The target is a ferrous iron transporter FeoA-like domain-containing protein from unclassified Deltaproteobacteria.

Target sequence: MTLDQVQVGSDFTISAIRARGEIRKRLVDMGFVHGANGKVLRKALLGDPIELRLGTYLISVRAAEAQNIEVGT

Starting binder, a nanobody numbered sequentially along its chain: QVQLVESGGGLVQPGGSLRLSCAASGFTISSYAVGWFRQDPGKEREFVAALDESRGSTAYADSVKGRFTISRDNAKNTLYLQMNNPKPEDTAVYYCARVEILGGFIIIRLDAYWGQGTQVTVSS

All structures and binding effects described here are predicted by computation, and none has been measured in a laboratory.

True or false: with I108L in its CDR3 loop, the binder holds the target less well than the starting design does.

Prediction: False; it binds about as well. Like isoleucine, Leu108 rests against the target's strand residue Leu58 and shares a backbone hydrogen bond with it. Asp62 in the binder's framework also picks up a contact with target Ala44, without evident benefit. The starting design remains the reference, the best design so far and the one from which the next mutant is made.

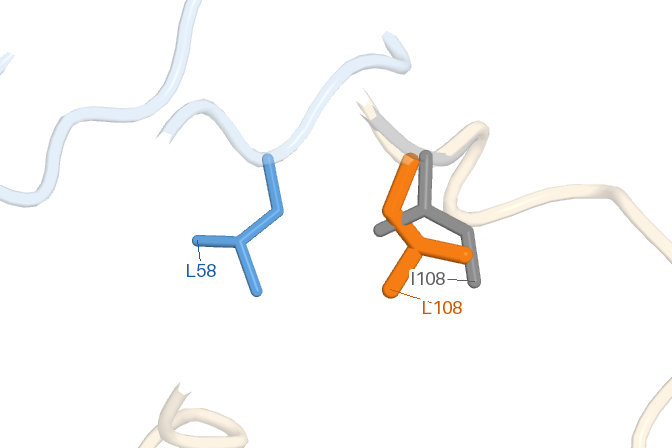
I108L beside target Leu58, with the old side chain gray, the new one orange and the target's residues blue. Dashes in these pictures mark polar contacts in a single prediction; the text follows the consensus of the predictions, so the two can differ.

Would you expect R109L to loosen the binder's hold on the target?

Prediction: Yes, it loosens. Arg109 lies against target Tyr57, whereas Leu109 engages Leu58 and the binder shifts position. Some new contacts form, but binder Phe105 leaves target Leu27 and Glu65, and binder Gly104 loses its backbone bond to target Arg62. The arginine may help keep the loop aligned, and it stays.

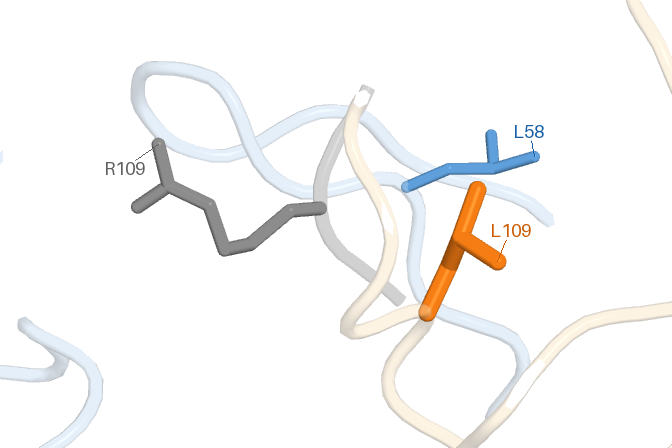
R109L near target Leu58, with the old binder laid onto the new pose.

Do I106V, I107F and L110V together strengthen or weaken the complex?

Prediction: They weaken it. In the reference, Ile106 makes a backbone bond to target Ser60, Ile107 touches target Met30, Tyr57 and Ile59, and Leu110 nestles among target Arg53, Thr56, Tyr57 and Leu58. The mutant cannot be placed reliably on the target, and no single mutation can be blamed. All three are dropped.

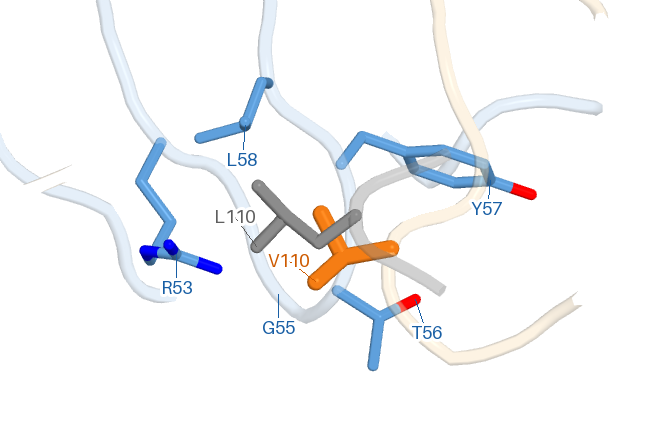
L110V with target Arg53, Thr56, Tyr57 and Leu58.

True or false: with I108V, the binder no longer binds as well as the reference.

Prediction: False; it binds better now. Val108 keeps both the backbone bond and the packing with target Leu58, while binder Asp111 gains a contact with target Thr56. Valine is shorter than isoleucine but shares its preference for an extended backbone, so it may let the loop settle more comfortably along the target's strand. This mutant becomes the reference.

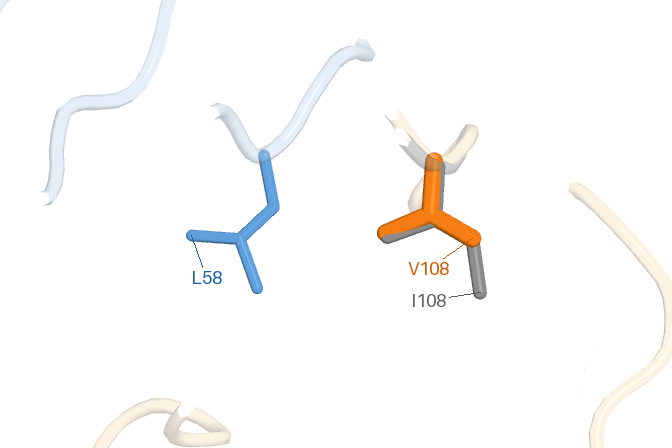
I108V beside target Leu58.

Would you expect F105G to loosen the binder's grip?

Prediction: Yes, severely. The Phe105 ring sits among target Leu27, Val61, Glu65 and Ile69, a largely hydrophobic patch where helix meets strand. With glycine, no dependable bound structure emerges. Losing the ring probably leaves that patch uncovered and makes the loop floppier. Phe105 stays.

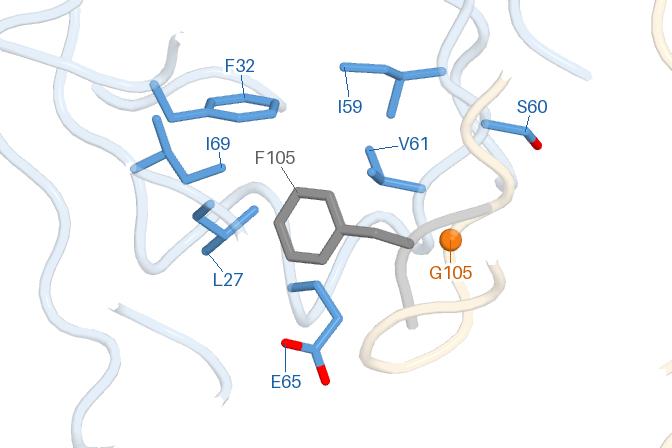
F105G amid target residues including Leu27, Val61, Glu65 and Ile69.

Does G104D strengthen or weaken the complex with the target?

Prediction: It weakens it. Gly104 forms a backbone hydrogen bond with target Arg62. Asp104 gives that up and presses against the target's Arg62 and Glu65, bringing its negative charge close to that of the glutamate. Repulsion is a plausible cause of the loss, and the reference stands.

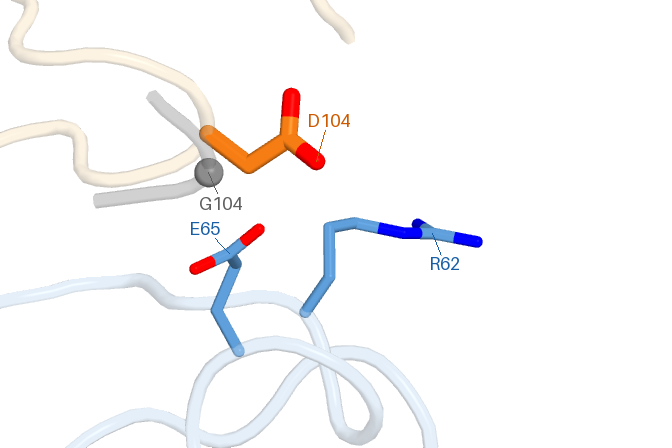
G104D next to target Arg62 and Glu65.

True or false: with I101T, F105W and R109L, the binder falls short of the reference.

Prediction: True, it binds less well. Neither residue at position 101 touches the target steadily. Trp105 retains the phenylalanine's partners and adds target Phe32 and Ile59. Leu109 keeps target Tyr57 and adds Thr56, which binder Asp111 no longer reaches. R109L is unfavorable alone in the starting design and may hurt here too, but the tryptophan's own effect is unknown. None of these mutations is kept.

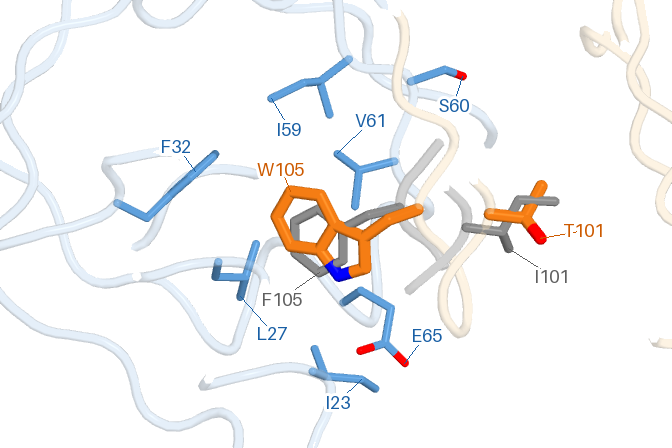
F105W and I101T with target residues including Ile23, Leu27, Phe32, Ile59 and Val61.

Would you expect D111L to loosen the hold on the target?

Prediction: Yes, by a wide margin. Asp111 leans on target Thr56, and the leucine mutant has no trustworthy placement. So modest a contact hardly explains so large a loss; perhaps the aspartate also supports the loop's shape. It is retained.

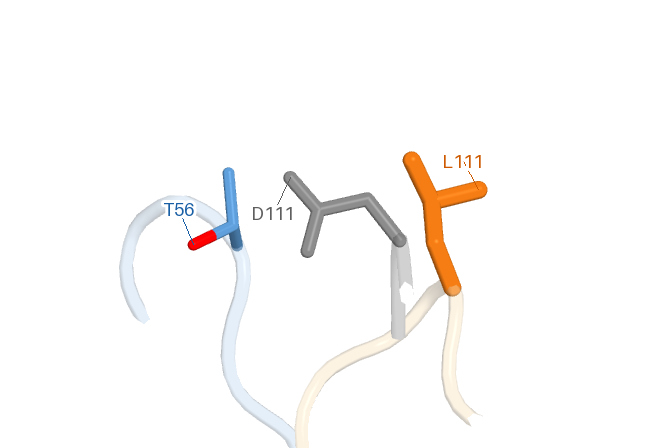
D111L beside target Thr56.

Does F105P make the complex stronger or weaker?

Prediction: Far weaker. Phe105 reaches target Leu27, Val61, Glu65 and Ile69, while the proline mutant finds no convincing way to sit on the target. Proline's small ring probably cannot span that patch, and it also constrains the backbone next to binder Ile106, which bonds to the target's strand. The reference is unchanged.

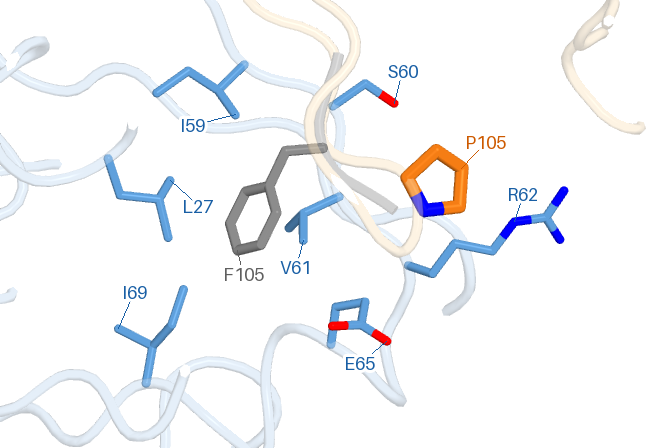
F105P with target residues including Leu27, Val61, Glu65 and Ile69.

True or false: L102I leaves the binder with a poorer hold than the reference has.

Prediction: False; the hold improves. Leu102 touches Arg26 and Leu27 on a target helix, and Ile102 extends that contact to Ile23 and Met30. Binder Phe105 also gains target Ile59, although binder Gly104 loses its backbone bond to target Arg62. The two side chains are the same size, so the benefit seems to come from shape, with isoleucine branching nearer the backbone. L102I joins I108V in the reference.

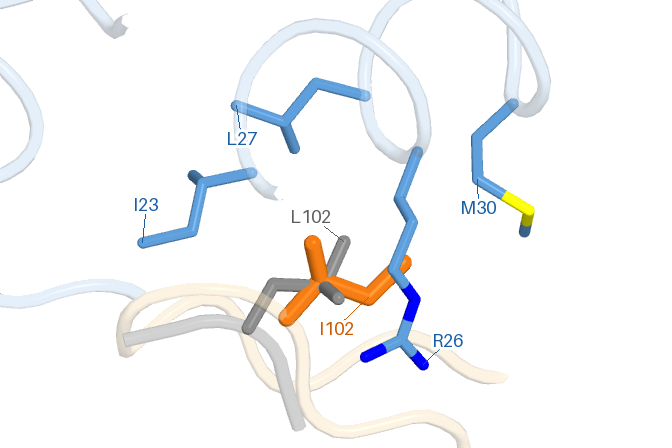
L102I against target Ile23, Arg26, Leu27 and Met30.

Would you expect I102M, L110F and D111H together to loosen the binder's hold?

Prediction: Yes, greatly. They replace Ile102 on the target helix, Leu110 against target Arg53 and Thr56 through Leu58, and Asp111 beside target Thr56. The mutant's position is too uncertain to read new contacts from it. Adjacent rings at 110 and 111 might crowd the interface, but the three effects cannot be separated. The reference stays.

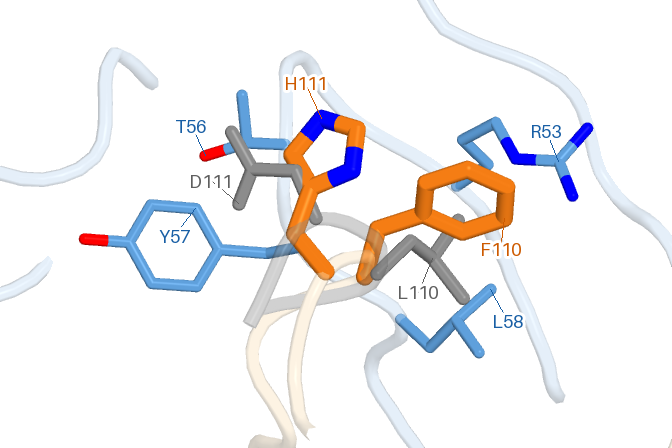
L110F and D111H near target Arg53, Thr56, Tyr57 and Leu58.

Do D52S and S54G in CDR2, combined with G104S in CDR3, strengthen or weaken the complex?

Prediction: They strengthen it. Gly104 only grazes target Ser60 and Val61. Ser104 lies against target Arg62, hydrogen-bonds to its backbone, and bonds to target Glu65 through both side chain and backbone. Elsewhere, the backbone of binder Ile101 gains a bond to target Arg26, while binder Ile102 and Phe105 lose target Met30 and Ile59, respectively.

A neutral hydroxyl can donate a hydrogen bond to a glutamate that would repel aspartate, which may explain the contrast with G104D. Positions 52 and 54 make no lasting target contact before or after, but they could act indirectly, so Ser104 cannot take sole credit. All three mutations enter the reference.

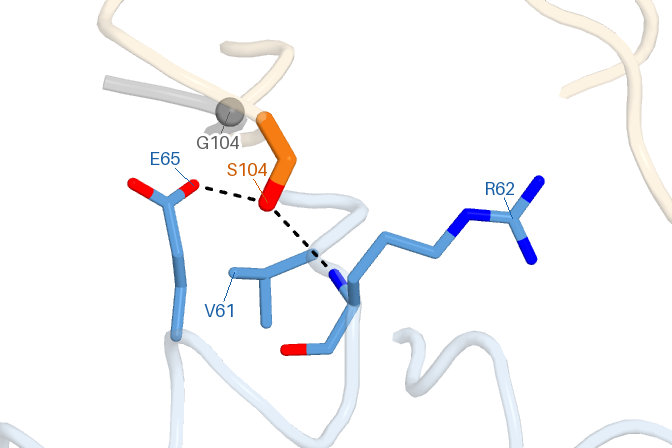
G104S with target Val61, Arg62 and Glu65.

True or false: with I106F, V108Y and R109A, the binder no longer matches the reference.

Prediction: True, it binds far less well. Ile106 and Val108 pair through their backbones with target Ser60 and Leu58, and Arg109 rests on target Tyr57. No reliable arrangement is found for the mutant. Adding bulky rings while trimming the arginine may disrupt this strand pairing, and the set is discarded.

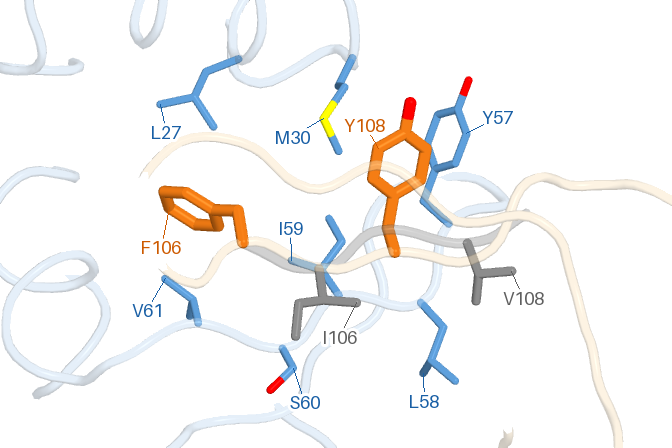
I106F and V108Y with target Leu27, Met30 and Tyr57 through Val61.

Would you expect V108G to loosen the binder's grip on the target?

Prediction: Yes, it loosens. Gly108 preserves the backbone bond to target Leu58 but loses valine's packing against it. Missing side-chain contact, perhaps along with extra flexibility, is the likely cost. The benefit of shrinking isoleucine to valine does not extend to removing the side chain, so Val108 stays.

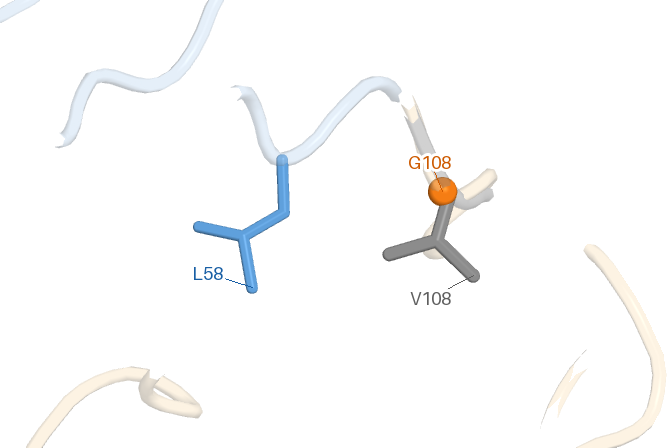
V108G beside target Leu58.

Does I102F strengthen or weaken the complex?

Prediction: It does neither to any clear degree. Phe102 keeps isoleucine's contacts with target Ile23, Arg26 and Leu27 and adds Met30. Meanwhile, binder Ile101 loses its bond to target Arg26, and binder Phe105 trades target Phe32 for Ile59. The helix appears to have room for a ring, with gains and losses roughly cancelling. The reference keeps Ile102.

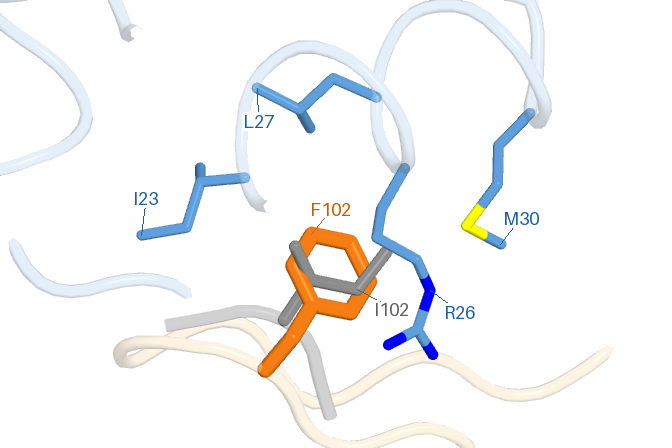
I102F against target Ile23, Arg26, Leu27 and Met30.

True or false: G103V, F105K and I106F together make the binder hold less well than the reference.

Prediction: True, much less well. In the reference, Gly103 brushes target Glu65, Phe105 occupies the hydrophobic patch, and Ile106 bonds to the backbone of target Ser60. Where the mutant would sit is unclear. Putting a charged lysine among mostly nonpolar residues is probably costly, even with Glu65 nearby, though the other mutations may contribute. None is carried forward.

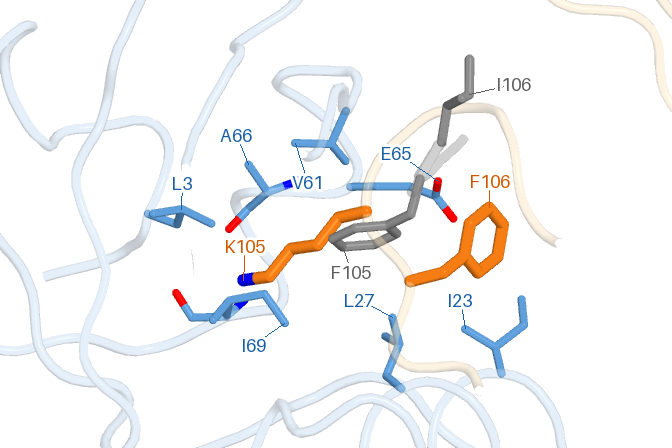
F105K and I106F laid onto the earlier design's pose, near target residues including Leu27, Val61, Glu65 and Ile69.

Would you expect F105L to loosen this binder's hold?

Prediction: Yes, the hold slackens. Leu105 still touches target Phe32, Val61 and Glu65 and adds Ile59, but it misses Leu27 and Ile69. The loss is milder than with glycine or proline, suggesting that leucine fills part of the space the ring covers. Phe105 stays.

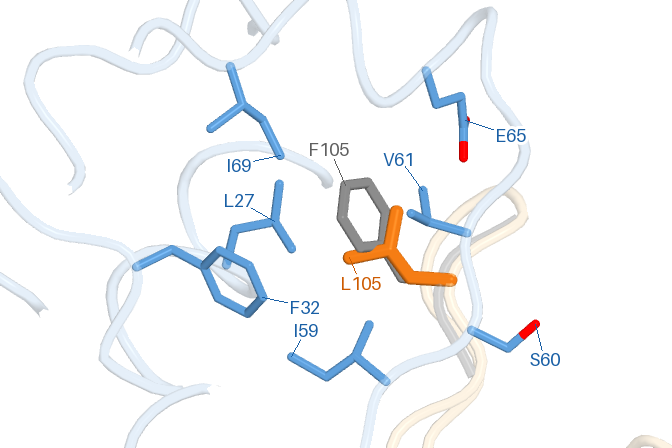
F105L amid target residues including Leu27, Phe32, Ile59, Val61 and Ile69.

The best design overall carries D52S, S54G, L102I, G104S and I108V. It is predicted to bind far better than the starting design, with moderate confidence in the modelled interface.

Final sequence: QVQLVESGGGLVQPGGSLRLSCAASGFTISSYAVGWFRQDPGKEREFVAALSEGRGSTAYADSVKGRFTISRDNAKNTLYLQMNNPKPEDTAVYYCARVEIIGSFIIVRLDAYWGQGTQVTVSS

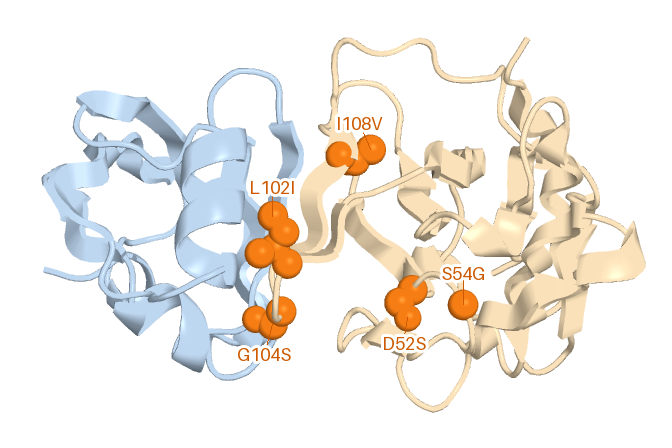
The whole final complex, with the target pale blue, the binder pale orange and the side chains that differ from the start as orange spheres.

Against this target, the predictions favor a CDR3 that runs alongside a target strand, with binder Ile106, Val108 and Leu110 making backbone bonds to target Ser60, Leu58 and Thr56. Valine does best among the residues tried at 108. The binder's Ile107, Arg109, Leu110 and Asp111 add packing around target Tyr57 and Thr56, and are worth preserving. Its framework, never mutated here, also contributes: Phe37 and Phe47 touch target Leu58 and Ser60, while Glu44 and Asp62 form salt bridges with target Arg53 and Arg62.

Toward the target's helices, the predictions favor phenylalanine at binder position 105 for the hydrophobic patch, and isoleucine or phenylalanine at 102, near the salt bridge between binder Glu100 and target Arg26. At 104 they point to a small, neutral hydrogen-bond donor facing target Glu65, although serine is tested only alongside the CDR2 mutations.

They argue against a negative charge at binder position 104, a smaller side chain at 105, glycine at 108, and leucine at 109 or 111. Every combination that puts a new aromatic ring into the binder's stretch from 106 to 111 is also predicted to bind less well, so the lean side chains at 106, 107, 108 and 110 are the safer choice.